The target is a phage protein from Alcaligenaceae, possibly a single domain of it.

Target sequence: MSKLTGDDLIWNWVRWTWSGATVGNMEVYVSEEEDYRPINHHHAMEVEAMHAALPWHERMIIIAEYPQKNVMFGQLEGRARMAKALDWIADTTGVALTETEYKLYLGLFRSLVERRLA

Starting binder sequence: MKKLTKDEVVKILAKIIEEAKKNGKKSKIPSKIKNWLKSNKDELEELFLDVLEDFEDDGIEISFEDD

Backbone model:
Amino acid sequence: MSKLTGDDLIWNWVRWTWSGATVGNMEVYVSEEEDYRPINHHHAMEVEAMHAALPWHERMIIIAEYPQKNVMFGQLEGRARMAKALDWIADTTGVALTETEYKLYLGLFRSLVERRLA
Amino acid sequence: MKKLTKDEVVKILAKIIEEAKKNGKKSKIPSKIKNWLKSNKDELEELFLDVLEDFEDDGIEISFEDD
Repeated sequence: MSKLTGDDLIWNWVRWTWSGATVGNMEVYVSEEEDYRPINHHHAMEVEAMHAALPWHERMIIIAEYPQKNVMFGQLEGRARMAKALDWIADTTGVALTETEYKLYLGLFRSLVERRLA
Repeated sequence: MKKLTKDEVVKILAKIIEEAKKNGKKSKIPSKIKNWLKSNKDELEELFLDVLEDFEDDGIEISFEDD
């Protein structure tokens, strides 16, 4: 009944990428008791394709906003996360983004995913 | 006239949004940006409109120039 958002679809993609990363570390205690949502593989593959088509600075925004395992953004909250991501993007790509530009790119990707898949 | 890129449009729109925030006011997107959005295949006009609506929740109002 619930309508999927772009955010929901991107988190589904993130869970899909994590499932590959955790295959070799399957502890009996973990899998069945987690509040784990089923992965929609079709949606995950489509989001992967849309993400891979982005220029690197845009892809890095999505990585920072949807942290996978632990990465350097996982414990940061909104503004601190964005500030660290802006530094990371500038250091890595040479592209200096403002906060508003960052939010524009993030929103564009969320909207694209939602319009294509929801 | 120089062709616009997505990155250039994002920079222009970011400036417009920042000016609207500073002034607490309405702001208008230039017609060349509107025309660029309409000329692109990747649903960009609809995507930008969706994103701009999120900024309107912050108390600013942004619209396209007529024409």

All structures here are predicted, and every effect on binding is computed from them rather than measured.

Round 1 applies M1E+D7S to the starting binder, which serves as the reference until a variant outperforms it. Binder Met1, in a loop, has no stable partner, while Asp7, on helix 1, hydrogen-bonds to target Tyr105 near the similarly charged Glu58. Computed binding is essentially unchanged, and neither change is kept. The new Glu1 also lacks a partner, and Ser7 only grazes target Tyr105, so relief from repulsion may offset the lost hydrogen bond.

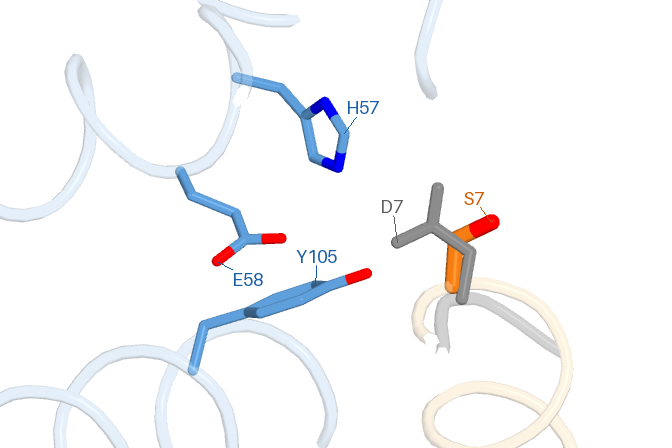
D7S beside target His57, Glu58 and Tyr105, with the old side chain gray, the new one orange and target residues blue. Each close-up shows one of several predicted models, with close polar atoms joined by dashes; a bond that most other predictions lack is treated as absent in the text.

Round 2 tests L47Q on binder helix 3, where the leucine rests against target Ser111 and Leu112. Predicted affinity holds level, and the reference stays. Glutamine keeps both contacts, suggesting that this site does not require a purely hydrophobic side chain.

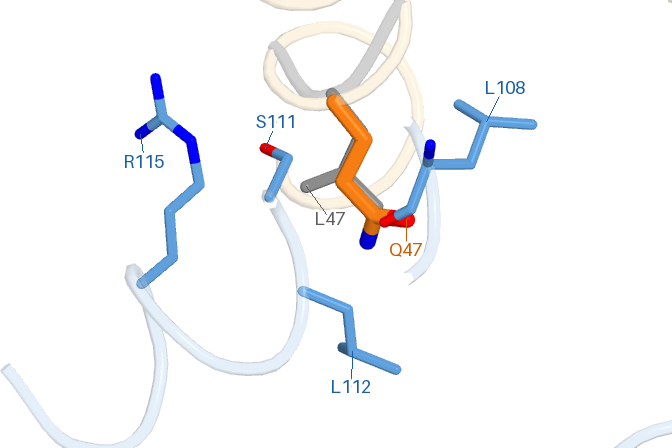
L47Q with target Leu108, Ser111, Leu112 and Arg115.

In round 3, L13I+K21E alters two helix 1 residues: Leu13, which just brushes target Leu104, and Lys21, which lies near target Lys103. The variant is predicted to bind more tightly and becomes the reference. Ile13 now packs against target Leu104, while Glu21 has no lasting contact. Elsewhere, binder Glu18 gains a hydrogen bond to target Thr98, and binder Lys6 loses its packing with target Tyr105. Closer hydrophobic contact and removal of repulsion between lysines could both contribute.

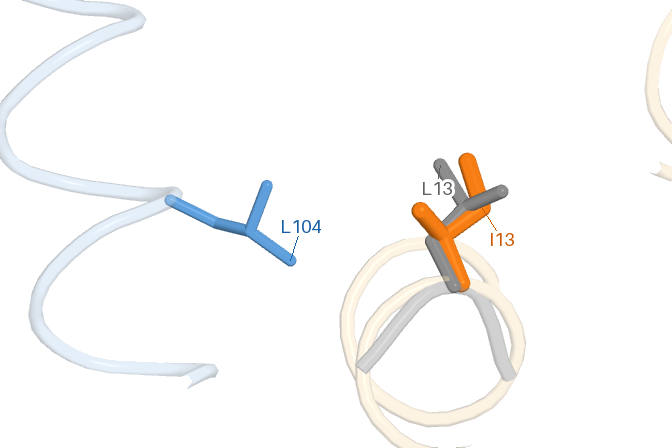
L13I next to target Leu104.

Round 4 introduces K11R+V51E. Lys11, on helix 1, forms a salt bridge with target Glu101, and Val51, on helix 3, covers target Leu104, Gly107 and Leu108. Computed binding goes down, so the pair is discarded. Arg11 preserves the bridge and binder Asp42 gains one to target Arg116, but Glu51 retains only the Gly107 contact. The likelier cause is a carboxylate facing two leucines, which cannot compensate for its loss of water.

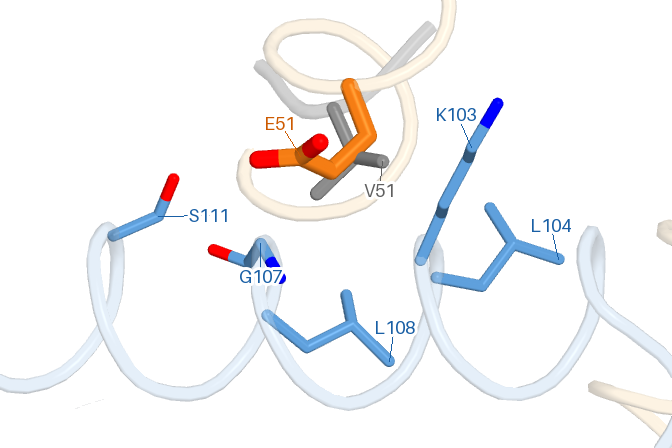
V51E with target Leu104, Gly107 and Leu108.

Round 5 combines D7L+I13W. In the reference, Asp7 hydrogen-bonds to target His57 and Tyr105, and Ile13 meets target Leu104. The combination is expected to reduce affinity and is dropped. Leu7 exchanges the hydrogen bonds for packing with target Val95 and Tyr105, Trp13 still reaches Leu104, and binder Lys6 and Lys11 add contacts. Lost polar bonding or the bulk of tryptophan may outweigh those additions.

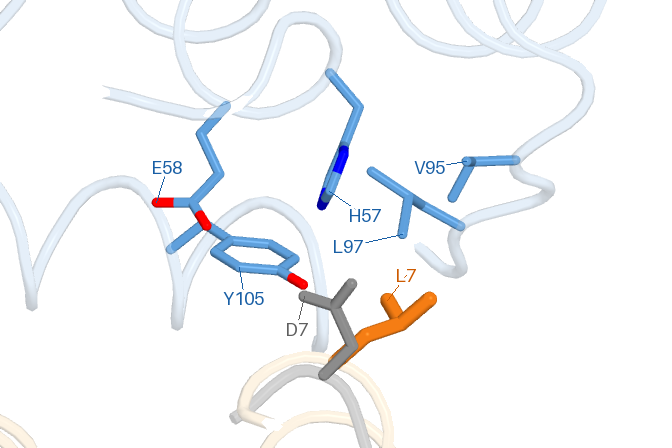
D7L among target His57, Glu58, Val95 and Tyr105.

Round 6 makes L47E+D50S on helix 3. Leu47 touches target Ser111 and Leu112, while Asp50 touches Ser111 and pairs with target Arg115. This variant is inferior by the score and is set aside. Glu47 keeps the leucine's contacts, adds target Leu108 and takes over the salt bridge, whereas Ser50 scarcely reaches Ser111. An acid may be better placed at position 50 than at 47, although the two effects cannot be separated.

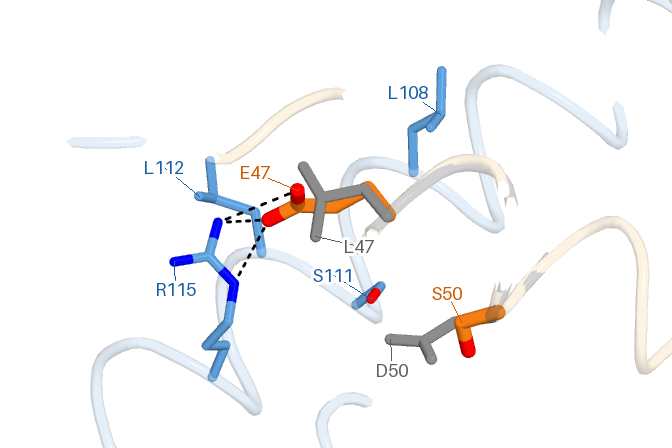
L47E+D50S opposite target Leu108, Ser111, Leu112 and Arg115.

Round 7, D7Y+E43T, replaces the aspartate bonded to target His57 and Tyr105 and a helix 3 glutamate paired with target Arg116. The predicted stability of the complex is about the same, and the reference stands. Tyr7 lies against target Val95, and Thr43 only skims target Leu112. The original polar links appear dispensable, unless the new packing compensates for them.

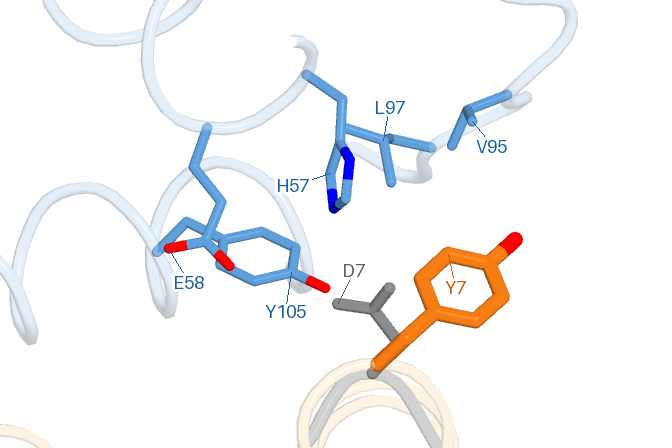
D7Y with target His57, Glu58, Val95 and Tyr105.

Round 8 brings A14W+L47I. Ala14, on helix 1, sits against target Thr100 and Glu101, and Leu47 against target Ser111 and Leu112. Computed binding falls sharply, and both changes are rejected. No reliable bound arrangement is predicted, so there are no new contacts to interpret. Tryptophan plausibly overfills the space of a methyl group, but the branched isoleucine may also contribute.

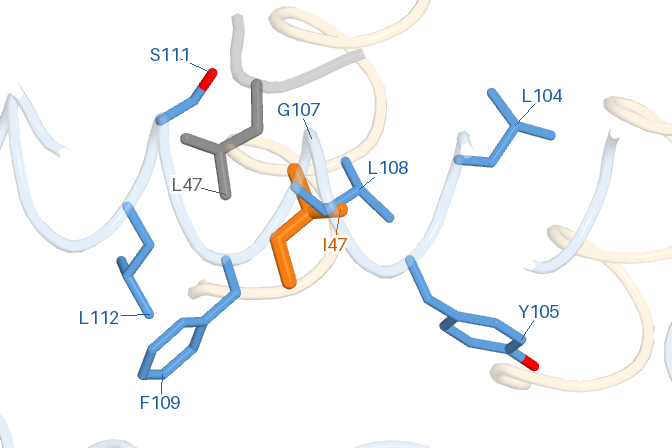
L47I, with the variant laid onto the earlier design's pose, near target Leu108, Ser111 and Leu112.

Round 9 tests K6R at a helix 1 lysine that forms a salt bridge with target Glu58. Expected affinity hardly moves, and lysine is retained. Arginine makes the same bridge, so either positive residue seems adequate, even though binder Asp7 and Glu43 lose their respective links to target His57 and Arg116.

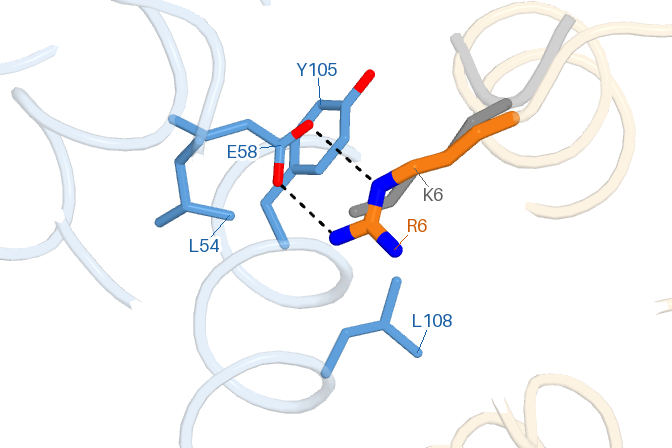
K6R near target Leu54, Glu58, Tyr105 and Leu108.

In round 10, E46D shortens a helix 3 glutamate that both leans on target Arg115 and pairs with its charge. The variant is comparable by the score and is not adopted. Aspartate preserves both interactions, probably because the flexible arginine can accommodate either length.

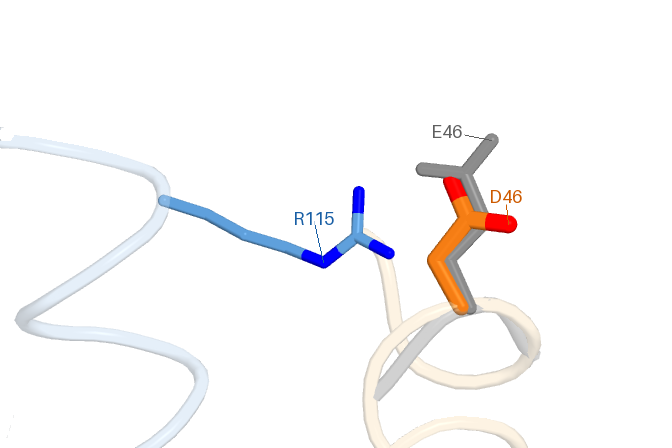
E46D beside target Arg115.

Round 11 makes S27A in the binder's first strand, where serine has no persistent contact with the target. The change is predicted to stabilize the complex and joins the reference. Alanine makes no such contact either, but binder Lys6 and Glu18 gain packing with target Tyr105 and Thr98, respectively, while binder Ile17 loses target Leu104. An indirect effect through the binder's fold is possible; the contacts do not establish the cause.

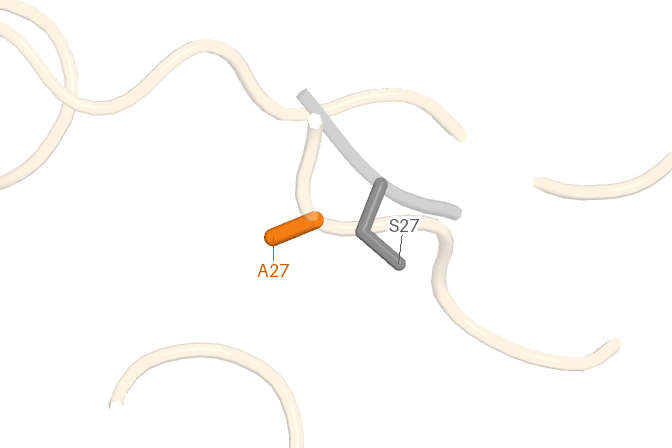
S27A, with no target residue close enough to be drawn.

Round 12 examines V10F+F48M. Val10, on helix 1, contacts target Glu101, Leu104 and Tyr105, and Phe48, on helix 3, contacts target Leu108. The variant is predicted to bind more weakly and is not kept. Phe10 trades Glu101 for Leu108 on the target, Met48 moves to Leu104, and binder Lys6, Glu18 and Glu46 each lose some packing. Redistributing bulk may disturb the fit of both helices, despite further new contacts with target Leu108.

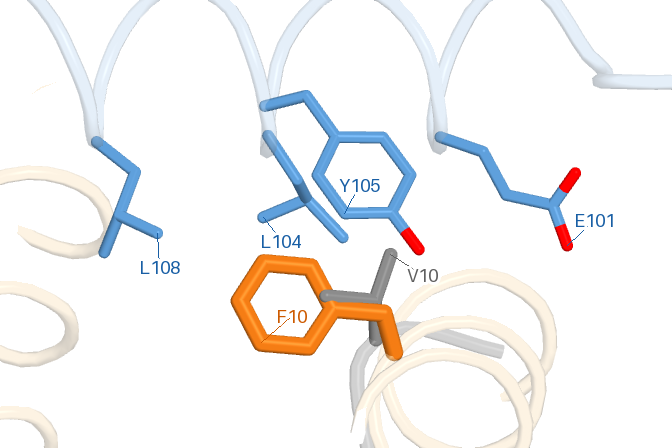
V10F among target Glu101, Leu104, Tyr105 and Leu108.

Round 13, I13L, restores the original residue where isoleucine packs against target Leu104. Computed binding stays much the same, and Ile13 remains. Leucine again makes only glancing contact, which suggests that this packing matters little here and cautions against crediting round 3 to isoleucine alone.

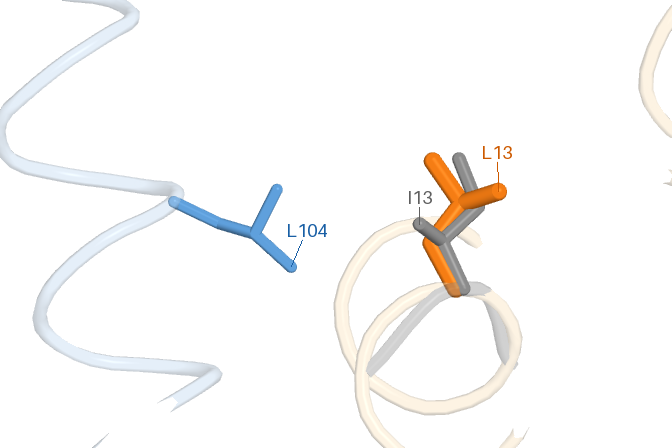
I13L next to target Leu104.

Round 14 applies M1S+L47Q, changing the unengaged terminal methionine and the leucine facing target Ser111 and Leu112. Together they are expected to enhance affinity, and both are carried forward. Ser1 has no stable partner and Gln47 keeps the same neighbors, so the contacts leave the gain unexplained. L47Q was neutral in round 2, but on a different reference, so serine cannot simply take the credit.

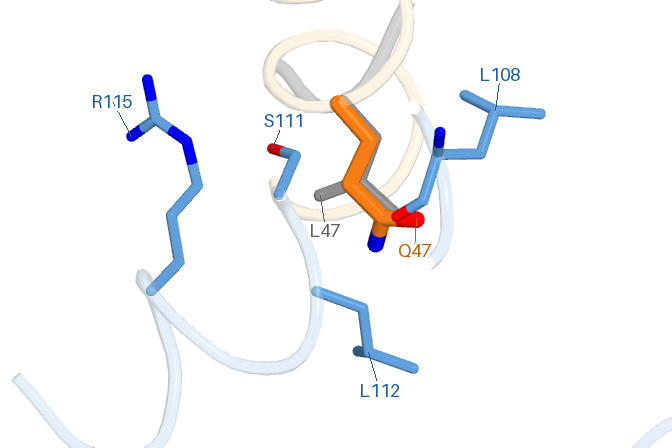
L47Q facing target Leu108, Ser111, Leu112 and Arg115.

Round 15 tries E46Y at the glutamate that packs and pairs with target Arg115. Little difference in binding is predicted, leaving the reference in place. Tyrosine maintains the packing without the salt bridge, perhaps because binder Asp50 already supplies that arginine with a countercharge.

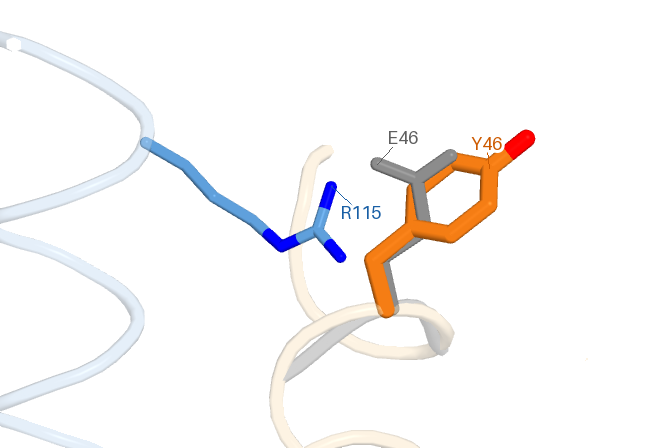
E46Y beside target Arg115.

Round 16 introduces V10K+F55A. Val10 is surrounded by target Glu101, Leu104 and Tyr105, while Phe55, on helix 3, covers target Thr100 and Leu104. The pair is predicted to destabilize the complex severely and is discarded. Lys10 bridges to target Glu58 and touches Tyr105 and Leu108, whereas Ala55 loses contact altogether. Binder Lys6, Asp7 and Glu18 also lose polar links. Both changes withdraw hydrophobic cover from target Leu104, a likely part of the cost.

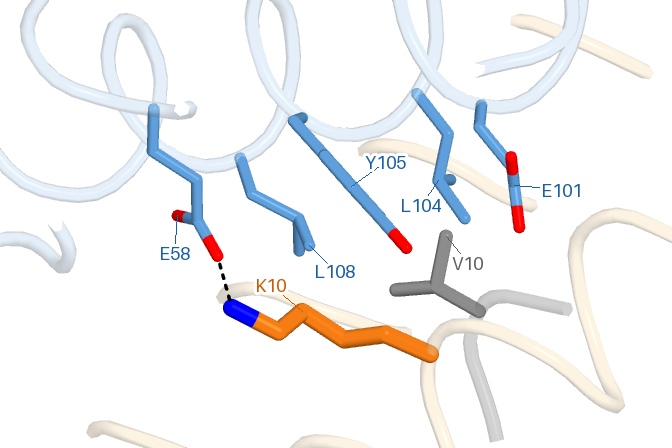
V10K with target Glu58, Glu101, Leu104, Tyr105 and Leu108.

In round 17, A14L replaces the alanine lying against target Thr100 and Glu101. Computed binding drops steeply, so alanine stays. Leucine keeps these contacts and adds target Leu104, but binder Lys6 and Asp7 lose their bonds to target Glu58 and Tyr105. The larger side chain probably levers the start of helix 1 away from the target.

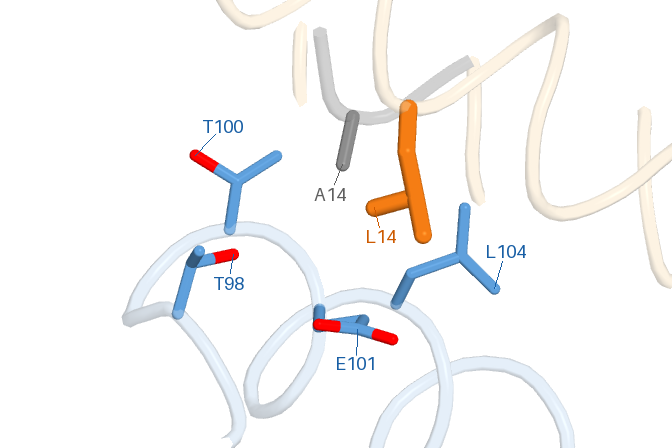
A14L among target Thr98, Thr100, Glu101 and Leu104.

Round 18 tests A14D at the same alanine beside target Thr100 and Glu101. The variant is predicted to bind far more weakly and is rejected. Aspartate hydrogen-bonds to Thr100, but the binder shifts, separating its Asp7 from target Tyr105 and its Val10 from target Leu104. Repulsion from target Glu101 may contribute, though limited space would also account for the leucine and tryptophan variants.

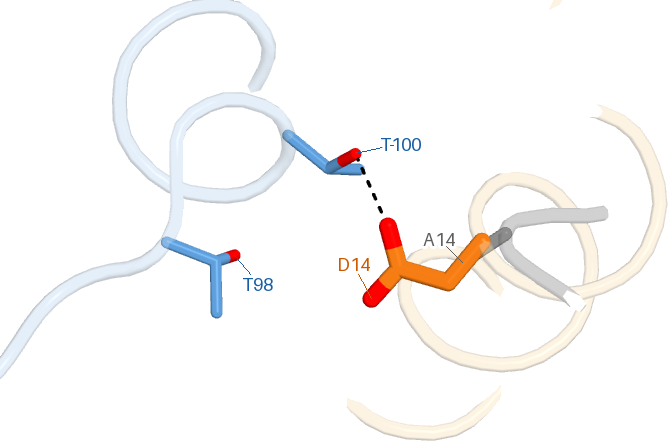
A14D near target Thr98 and Thr100, with the old binder laid onto the new pose.

Round 19 makes V51T where valine meets target Leu104, Gly107 and Leu108. Predicted affinity is similar, and valine is retained. Threonine still packs against Leu104 and Gly107 and hydrogen-bonds to the target backbone at Gly107 and Leu108. Its valine-like shape and satisfied hydroxyl probably let it fit where glutamate lost packing.

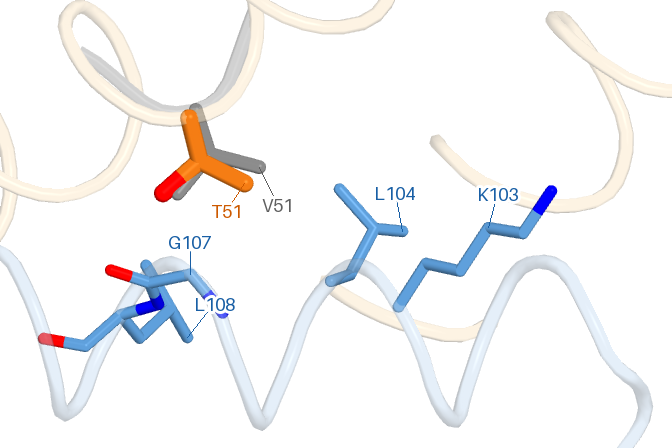
V51T with target Lys103, Leu104, Gly107 and Leu108.

The best design overall is the reference from round 14, carrying M1S+L13I+K21E+S27A+L47Q. It is predicted to bind far more tightly than the starting binder, with a confidently modelled interface.

Final binder sequence: SKKLTKDEVVKIIAKIIEEAEKNGKKAKIPSKIKNWLKSNKDELEEQFLDVLEDFEDDGIEISFEDD

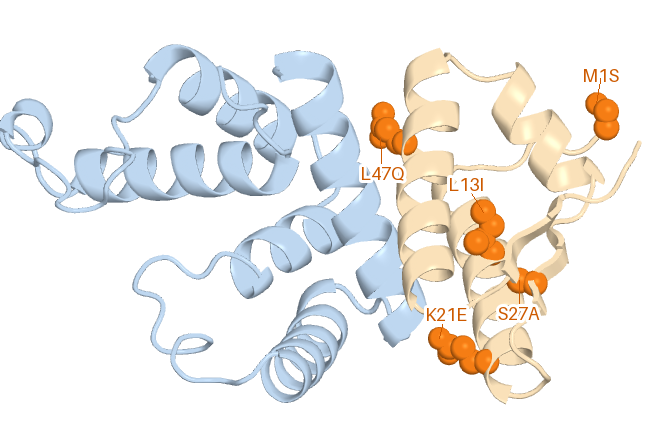
The final complex, with the target pale blue, the binder pale orange and side chains that differ from the start as orange spheres.

The predictions favor a binder whose helices 1 and 3 cover target Thr100, Leu104, Tyr105 and Leu108 with closely fitting hydrophobic residues. These are a small alanine at position 14, compact branched residues at 10 and 51, and phenylalanines at 48 and 55, supported by Ile13 and Ile17. The evidence is firmest for Ala14, since positions 10, 48 and 55 change only in pairs.

Around this core, the favored design matches binder Lys6 and Lys11 to target Glu58 and Glu101, binder Glu18 to target Thr98 and Thr100, and binder Asp50 to target Ser111 and Arg115. It also has no lysine at position 21, near target Lys103. Binder positions 7, 43, 46 and 47 tolerate some variation, and Ala27 helps from outside the interface. The predictions disfavor bulk or an acid at 14 and, less conclusively, charge at 10 or 51 and removal of the core aromatic rings. A new local contact is of little value when it displaces the surrounding ones.